# Reading a nanobody interface, one candidate at a time

The target is a farnesol dehydrogenase-like protein from Endopterygota.

Target sequence: MVLSMSRFAGKVAVVTGASSGIGAAIVEKLVENGLIVAGVARRSEIIEECAKKYAGKKGKLHAVKADMSKEEDVIRAFKWIESNLGPIHVLVNNAGYATMGGLTDGKTEEWRKTLDLNIISLCVATREAVRLMRANKVNGHIIHINSIFGHQVTTHTWNIYPASKYAVTALTETLRQELNALGCKIKITSVSPGLVATEMTTKNKNAPPDTKAFLAKLPILQPEDIADGICYALSTPEHVQVHELTIQPL

Starting nanobody, numbered sequentially along the chain: EVQLVESGGGLVQPGGSLRLSCAASGFTTDATLESWVRQAPGKGLEWVSYIWGINGRINYADSVKGRFTISRDNSKNTLYLQMNSLRAEDTASYYCARIIFGMSDTVVWGQGTLVTVSS

Folding the sequences together gives this model.
């Protein structure tokens, strides 16, 4: 199997949730591989700053402001991207939401927000990407950033969040079967990270100073580990489709 | 809300032993990572030991291997650190920290308990 990013060099990729964590690492890897990346976020200022550091690189980063929970924003963003950057070849659905809580005492609005962003917004973005890829006869690739919680439940702390990621697992296979029935050569991959050293929120005032330095020393996954997995999936020959890539710390 | 309360610190002579406890209350769960972290006076944070919630794997800092033992009692939702053969350099505030996996990982800290190893 010969791995190469060459079929996507110079092509347009859309990355949602691009401002930090796994999304930012994905953007960096795609830009390094020569893709034109549309980084989509509700607040685009962070992405605009990141774009400056890529000046002179093979690829480029463009900030695209959109609230992924609003269908009209998503449709407008995809239209703008195609019109201004070119045909979309890659979609990375990375935007997501979760809060701590229980199913016995949770707030319905937080549950709706979780399902809206993790399921509905992912479906809307995927629909627009597939429509545009088909219209442009692009044999593209869609990546869903899933979770180990899309395959197992190991804690009750995150209430509805694992349910939303199990839905992503199901949506991945449903889309694959639909694309096959349509005769499409568009690939779909689910990437399921375990614990990744991303931005962490301290829940109480007891935290000692320098908590970020402590967390950086833990032997857990880094965002770059996930981004490398995505690059592996994208670099496979056109006849090869990675269905699922589960990545956990040793 | 999850709250962590450490206990068991105090003054001890070199070569002595202490057992620290960290009781969790409120939202009880199998955390992704449960850990002990210490901060010596005027120094930065140093992880001491941790337990992975999903598989039970245990890790120790090299400075404490063979002397400290981390364990937990699920029925009491309590994390322990058994500290043997204590040395002056083990003097620190000891914190328990619990990491709960999610889209934004959440860290909950205890208030800390002071361990002083002195003649």
């Amino acid at each position: 199997m010969v791995l190469s990013m060459s079929r996507f060099a110079g092509k347009v990729a859309v990355v949602t949730g691009a401002s930090s964590g796994i999304g930012a690492a994905i953007v960096e890897k795609l830009v390094e591989n020569g893709l034109i990346v549309a980084g989509v976020a509700r607040r685009s200022e962070i992405i605009e700053e990141c774009a400056k550091k890529y000046a002179g690189k093979k690829g480029k980063l463009h900030a695209v402001k959109a609230d992924m929970s609003k269908e009209e924003d998503v449709i407008r963003a995809f239209k703008w991207i195609e019109s201004n950057l070119g045909p979309i070849h890659v979609l990375v659905n990375n935007a997501g939401y979760a809060t701590m809580g229980g199913l016995t005492d949770g707030k319905t609005e937080e549950w709706r927000k979780t399902l809206d962003l993790n399921i509905i917004s992912l479906c809307v973005a995927t629909r627009e990407a597939v429509r545009l890829m088909r219209a442009n006869k692009v044999n593209g690739h869609i990546i869903h950033i899933n979770s180990i919680f899309g395959h197992q439940v190991t804690t009750h702390t995150w209430n509805i969040y694992p349910a939303s990621k199990y839905a992503v697992t199901a949506l991945t296979e449903t889309l694959r079967q639909e694309l096959n029935a349509l005769g499409c050569k568009i690939k779909i991959t689910s990437v399921s990270p375990g614990l990744v050293a991303t931005e962490m929120t301290t829940k109480n005032k007891n935290a000692p100073p320098d908590t970020k330095a402590f967390l950086a020393k833990l032997p857990i996954l880094q965002p770059e580990d996930i981004a490398d997995g995505i690059c592996y999936a994208l670099s496979t020959p056109e006849h090869v489709q990675v269905h699922e890539l589960t990545i956990q710390p040793l | 809300e999850v709250q962590l309360v450490e206990s068991g610190g105090g003054l001890v002579q070199p070569g002595g032993s202490l057992r620290l406890s960290c009781a969790a209350s409120g939202f009880t769960t199998d955390a992704t990572l449960e850990s002990w972290v210490r901060q010596a006076p005027g120094k930065g944070l140093e992880w001491v030991s941790y337990i992975w919630g999903i598989n039970g794997r245990i890790n120790y800092a090299d400075s404490v291997k063979g002397r400290f033992t981390i364990s937990r009692d699920n029925s009491k939702n309590t994390l322990y650190l058994q500290m043997n053969s204590l040395r002056a350099e083990d003097t620190a505030s000891y914190y328990c920290a619990r990491i709960i996996f999610g889209m934004s990982d959440t860290v909950v800290w205890g208030q800390g308990t002071l361990v002083t190893v002195s003649s």

All structures and binding effects here are computed, and would need confirming by experiment.

## The CDR loops and their neighbours

Candidate 1 makes the replacements F27L and L33R in CDR1 and F101W in CDR3. Binder F27 rests on target H156 and T157, and binder L33 on target L218. Binder F101 meets target F149, G194 and L195, and its backbone hydrogen-bonds to target W158. How does the candidate compare with the start?

Result: It ranks lower, and no reliable bound arrangement emerges. A charge beside a leucine or an oversized ring could be responsible, but the replacements cannot be separated. The start remains the parent sequence.

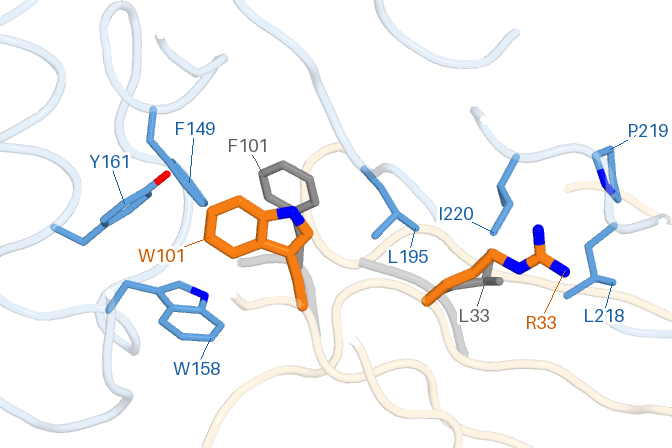
F101W and L33R near target F149, L195 and L218, with old side chains gray, new ones orange and target residues blue. These views use one predicted model apiece and draw its polar contacts as dashes; some don't hold up in repeat predictions, and the text doesn't count them.

Candidate 2 carries Y50Q in CDR2, where the tyrosine lies against target P219. What does exchanging a ring for a slimmer, polar side chain do?

Result: The modelled interface improves greatly, and Y50Q enters the parent sequence. Q50 only grazes target P219, but binder W47 now reaches that proline, binder A31 meets target W158, and binder I54 meets target L195. Contacts from CDR3 to target M100 and G96 disappear. Removing the ring may let the surrounding surface settle more comfortably.

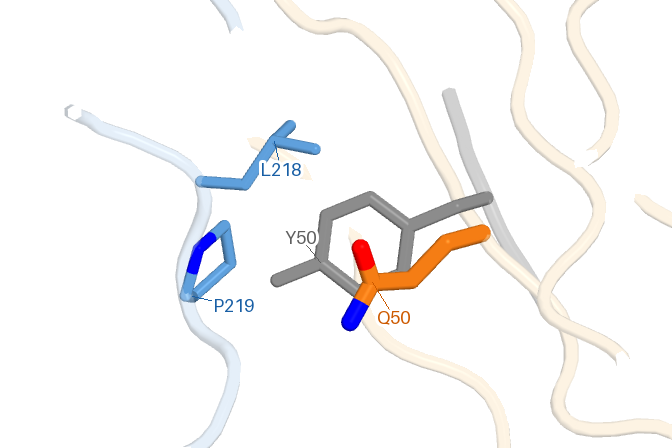
Y50Q beside target L218 and P219.

Candidate 3 pairs N59R in CDR2 with D105S in CDR3. Binder N59 hydrogen-bonds to the backbone of target L250. Binder D105 bonds to target T198, touches M200 and pairs backbone to backbone with T201. Is the pair an advantage?

Result: This is a better predicted binder, and both replacements are carried forward. R59 lies against target L250. S105 keeps the M200 contact and pairs with the backbones of both T198 and T201, while binder M103 gains a backbone bond to target T198. A small, neutral residue may ease the pairing, though either replacement could account for the gain.

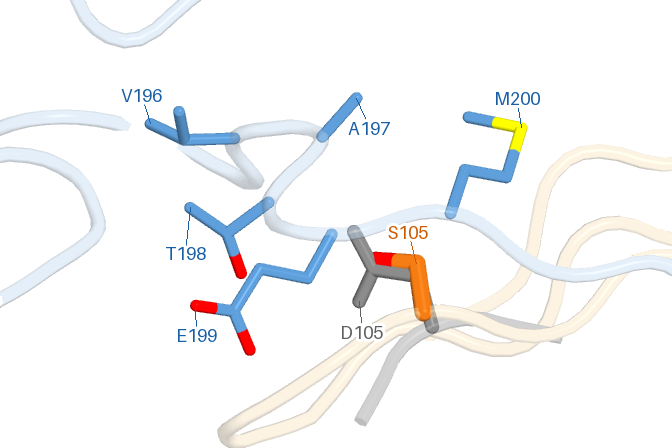
D105S beside target V196 through M200.

Candidate 4 combines Q50Y in CDR2 with V108Q in CDR3. Binder Q50 only brushes target P219, and binder V108 is similarly loose against target K203 and N204. Where does it rank?

Result: It ranks below the parent sequence and is dropped. Y50 regains its hold on target P219, Q108 stays peripheral, and binder T29 loses close contact with target T157. Given candidate 2, the tyrosine is the likelier cause, although V108Q may contribute.

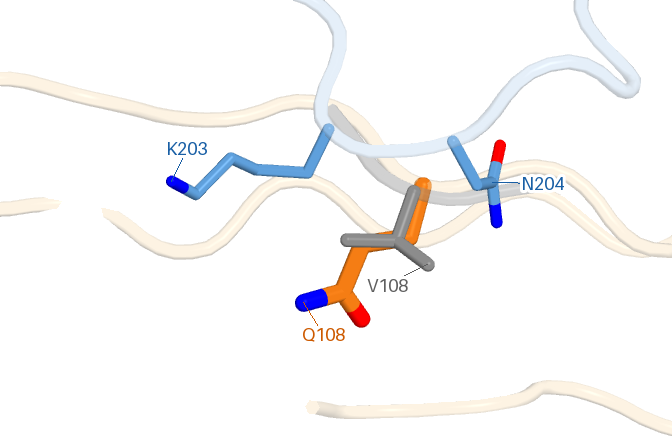
V108Q beside target K203 and N204.

## Along CDR3

Candidate 5 introduces S105Y. The serine touches target M200 and pairs with the backbones of target T198 and T201. How does an aromatic ring fare here?

Result: The candidate is far inferior by the score, with no dependable docking, so serine stays. Backbone pairing holds two chains close together, probably leaving too little room for tyrosine.

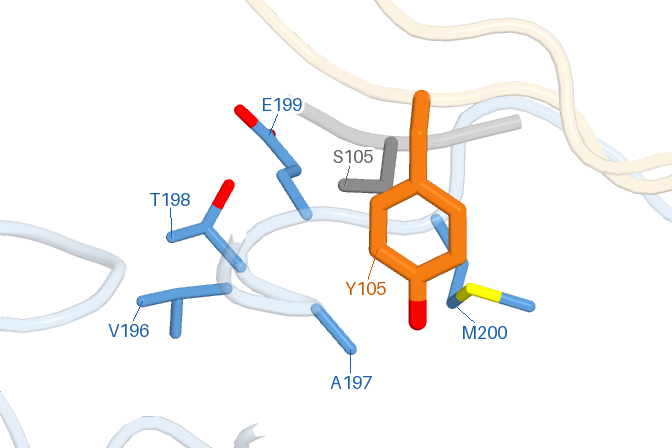
S105Y beside target V196 through M200.

Candidate 6 makes S104G in CDR3, where the serine has only glancing contact with target T198 and E199. What follows from removing its side chain?

Result: The ranking is essentially unchanged, and the parent sequence is retained. G104 skims the same target residues. Binder M103 loses its backbone bond to target T198, while binder L45 picks up target D210. The serine side chain seems to contribute little.

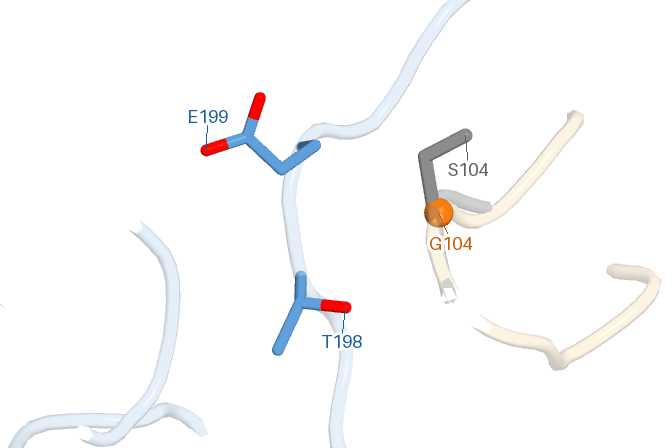
S104G beside target T198 and E199.

Candidate 7 places glycine two residues further along, with T106G. The threonine leans on target K203. What happens at this position?

Result: The modelled interface deteriorates sharply, no trustworthy complex is found, and T106 is kept. It lies between binder S105 and V107, both of which pair with the target's backbone. Branched threonine favors an extended strand, so flexible glycine may loosen that segment as well as removing a contact.

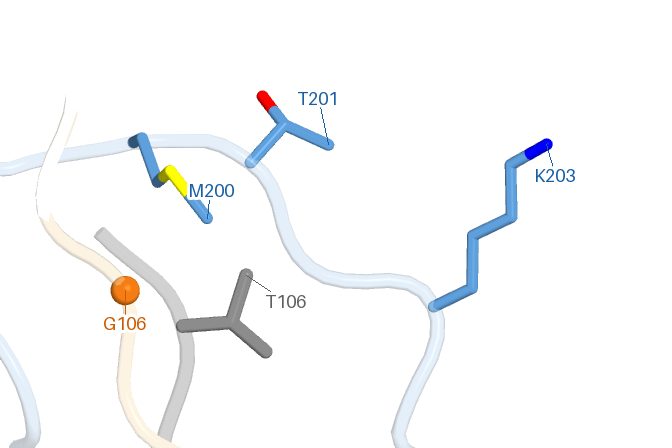
T106G beside target M200, T201 and K203.

Candidate 8 tests F101I in CDR3. In the current parent sequence, the phenylalanine sits against target L195 and V196. How does a branched hydrophobic side chain compare with the ring?

Result: It is a much poorer predicted binder and is discarded. I101 touches the same target residues, so its own contacts do not explain the drop. Elsewhere, binder A31 loses target W158 and L195, and binder T29 loses its hydrogen bond to target T157, although other contacts form. The ring may help seat CDR1.

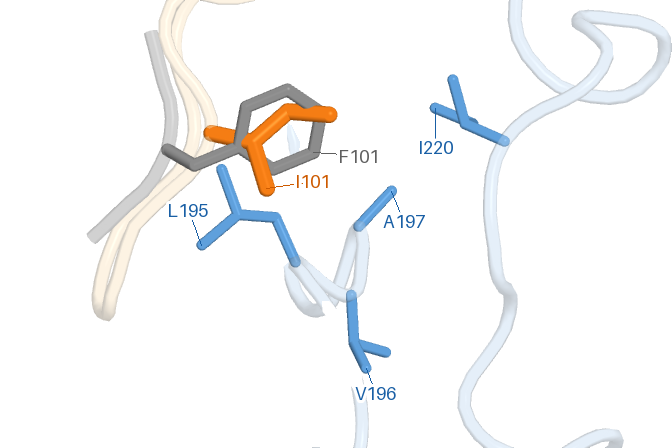
F101I beside target L195, V196, A197 and I220.

## CDR1, CDR2 and the CDR3 strand

Candidate 9 brings together F27L in CDR1 with Q50L and R57W in CDR2. Binder F27 contacts target M100, binder Q50 grazes target P219, and binder R57 hydrogen-bonds to the backbone of target P249. What is their combined effect?

Result: The candidate ranks lower, and none of the replacements is kept. L50 settles on target P219, but L27 has no stable partner and W57 merely brushes target Q248 and P249. Losing the aromatic contact or the arginine's bond could matter. As in candidate 4, closer contact between position 50 and the proline comes without an overall gain.

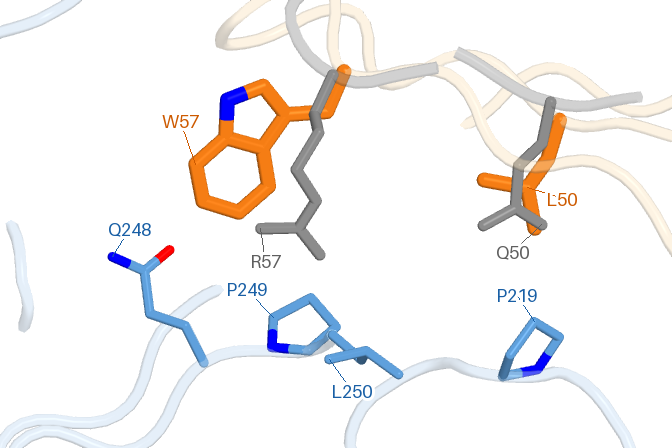
R57W and Q50L near target P219, Q248, P249 and L250.

Candidate 10 has D30S in CDR1 and M103F in CDR3. Binder D30 touches target T155. Binder M103 lies on target Y97 and A98, with a backbone bond to T198. Which way does the prediction move?

Result: The modelled interface deteriorates greatly, leaving the parent sequence in place. S30 makes no lasting contact, and binder A31 loses target W158. F103 keeps target A98 and the backbone bond but trades Y97 for G96. Either a weakened CDR1 contact or a rigid ring in place of flexible methionine could be the cause.

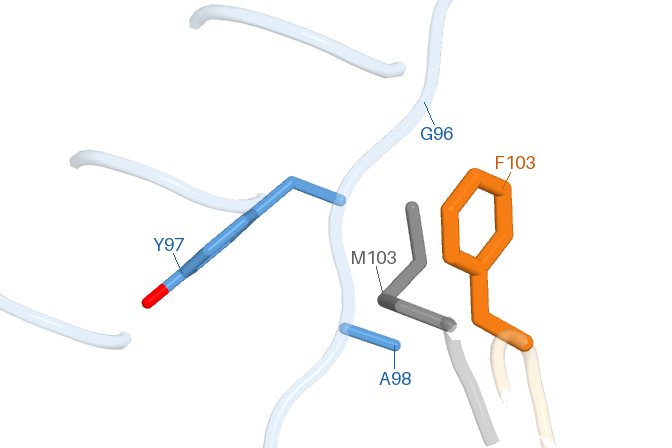
M103F beside target G96, Y97 and A98.

Candidate 11 carries S105H, replacing the serine that touches target M200 and pairs with the T198 and T201 backbones. What does a polar ring do here?

Result: It ranks far lower and is set aside. H105 looks well connected, bonding to target T198 and the V196 backbone and pairing with E199 and T201. However, binder A31 loses target W158 and L195, and binder I54 also loses L195. Accommodating the ring probably shifts the nanobody, so local hydrogen bonds come at a cost elsewhere.

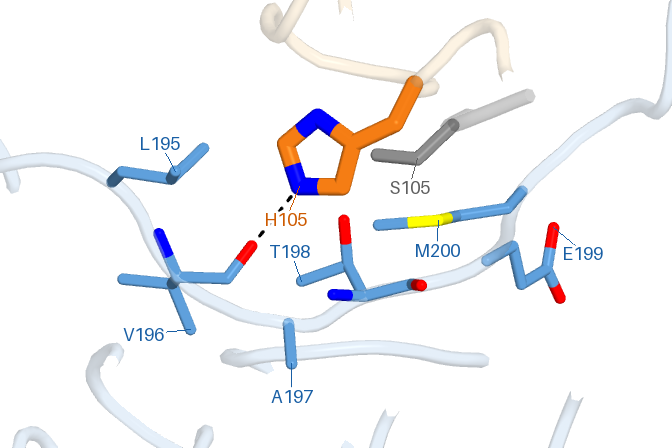
S105H beside target L195 through M200.

Candidate 12 makes a replacement in each CDR: D30S, R57D and T106N. Binder D30 touches target T155, binder R57 bonds to the target P249 backbone, and binder T106 rests on target K203. How does this set perform?

Result: It is greatly inferior by the score, yields no reliable complex, and is not adopted. Aspartate cannot donate the arginine's hydrogen bond, and asparagine favors strands less than threonine does. Both are plausible causes, as is D30S, but none is isolated.

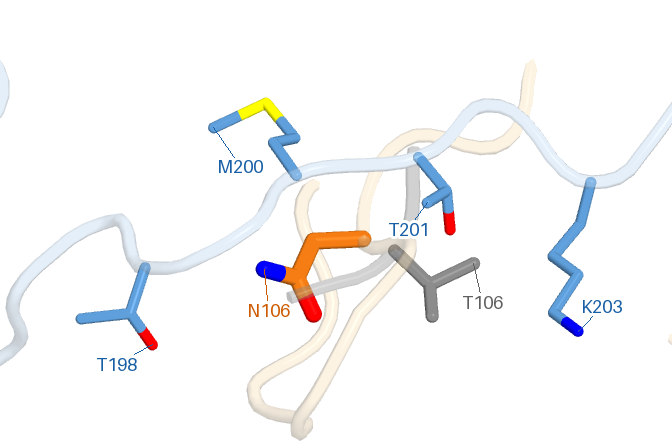
T106N near target T198, M200, T201 and K203, with the variant laid onto the parent's pose.

Candidate 13 tries S105N. The serine again starts out touching target M200 and paired with the T198 and T201 backbones. How does an amide compare?

Result: It is a poorer predicted binder, though by less than the ring variants, and serine is retained. N105 bonds to the target V196 backbone and, like histidine, pairs with E199 in place of T198. Binder M103 loses its bond to target T198. The milder penalty fits a site sensitive to size.

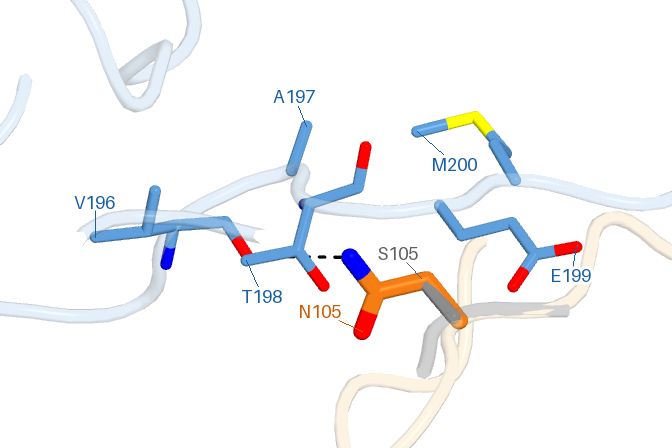
S105N beside target V196 through M200.

Candidate 14 combines T29D in CDR1, W52Y in CDR2 and S105T in CDR3. Binder T29 touches target M100 and hydrogen-bonds to T157. Binder W52 contacts target L195, I220 and P249, while binder S105 touches target M200 and pairs with T198 and T201. What is the outcome?

Result: The candidate ranks higher and becomes the parent sequence, with all its replacements. D29 hardly reaches target T157, but neighbouring binder D30 gains hydrogen bonds to target H156 and T157. Y52 keeps target L195 and P249 while giving up I220. T105 preserves the pairing, bonds to the target T198 backbone and adds contact with A197. Threonine seems compact enough to fit, but the credit cannot be divided from this comparison.

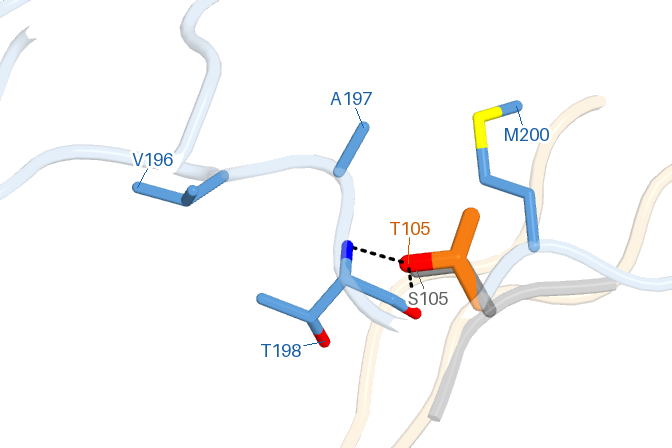
S105T beside target V196, A197, T198 and M200.

Candidate 15 applies D29T alone to the new parent sequence, whose aspartate only skims target T157. What does restoring threonine do?

Result: The modelled interface deteriorates, so D29 stays. T29 recovers target M100 and its bond to T157, but binder D30 loses its hydrogen bonds to target T155 and H156. Aspartate at 29 therefore appears to help indirectly, perhaps by letting its neighbour engage the target loop.

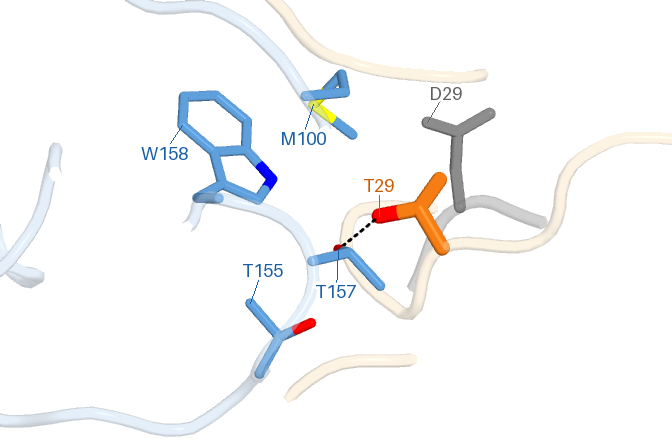
D29T beside target M100, T155, T157 and W158.

## The whole interface

Candidate 14 is the best design overall. It carries T29D, Y50Q, W52Y, N59R and D105T, ranks far above the start, and has a confidently predicted interface.

Its sequence: EVQLVESGGGLVQPGGSLRLSCAASGFTDDATLESWVRQAPGKGLEWVSQIYGINGRIRYADSVKGRFTISRDNSKNTLYLQMNSLRAEDTASYYCARIIFGMSTTVVWGQGTLVTVSS

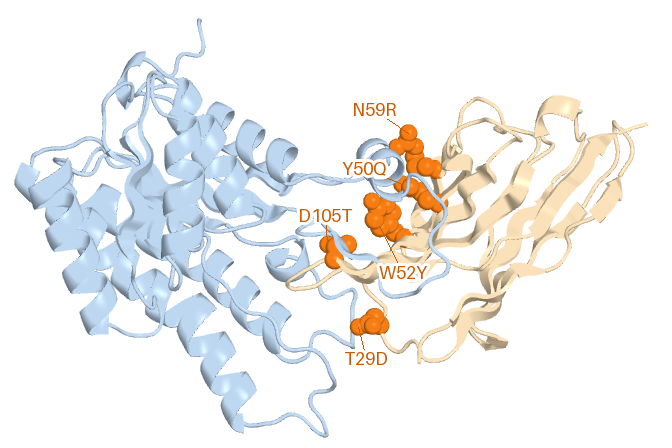
The final complex, with the target pale blue, the binder pale orange and side chains that differ from the start as orange spheres.

The predictions favor a CDR3 that pairs with the target backbone at T198, T201 and K203, through binder positions 105 and 107. Position 105 suits a small serine or threonine, with asparagine and especially rings best avoided. Position 106 should keep threonine rather than glycine, whereas 104 tolerates losing its side chain.

Hydrophobic contacts flank this strand. Binder F101 covers target L195 and V196, where isoleucine is a poor substitute, and binder M103 lies on target Y97 and A98. Binder framework residues V37, L45, W47 and W109 gather around target F214, though none was varied.

The polar edges favor glutamine over tyrosine at binder position 50, which in the final model hydrogen-bonds to the target P219 backbone. They also favor binder D29 beside D30, which bonds to target T155, H156 and T157. Binder Y52, R57 and R59 meet target P249 or L250, but their separate contributions remain untested. Throughout, the predictions favor side chains that let their neighbours fit, and disfavor those that gain local contacts by displacing others.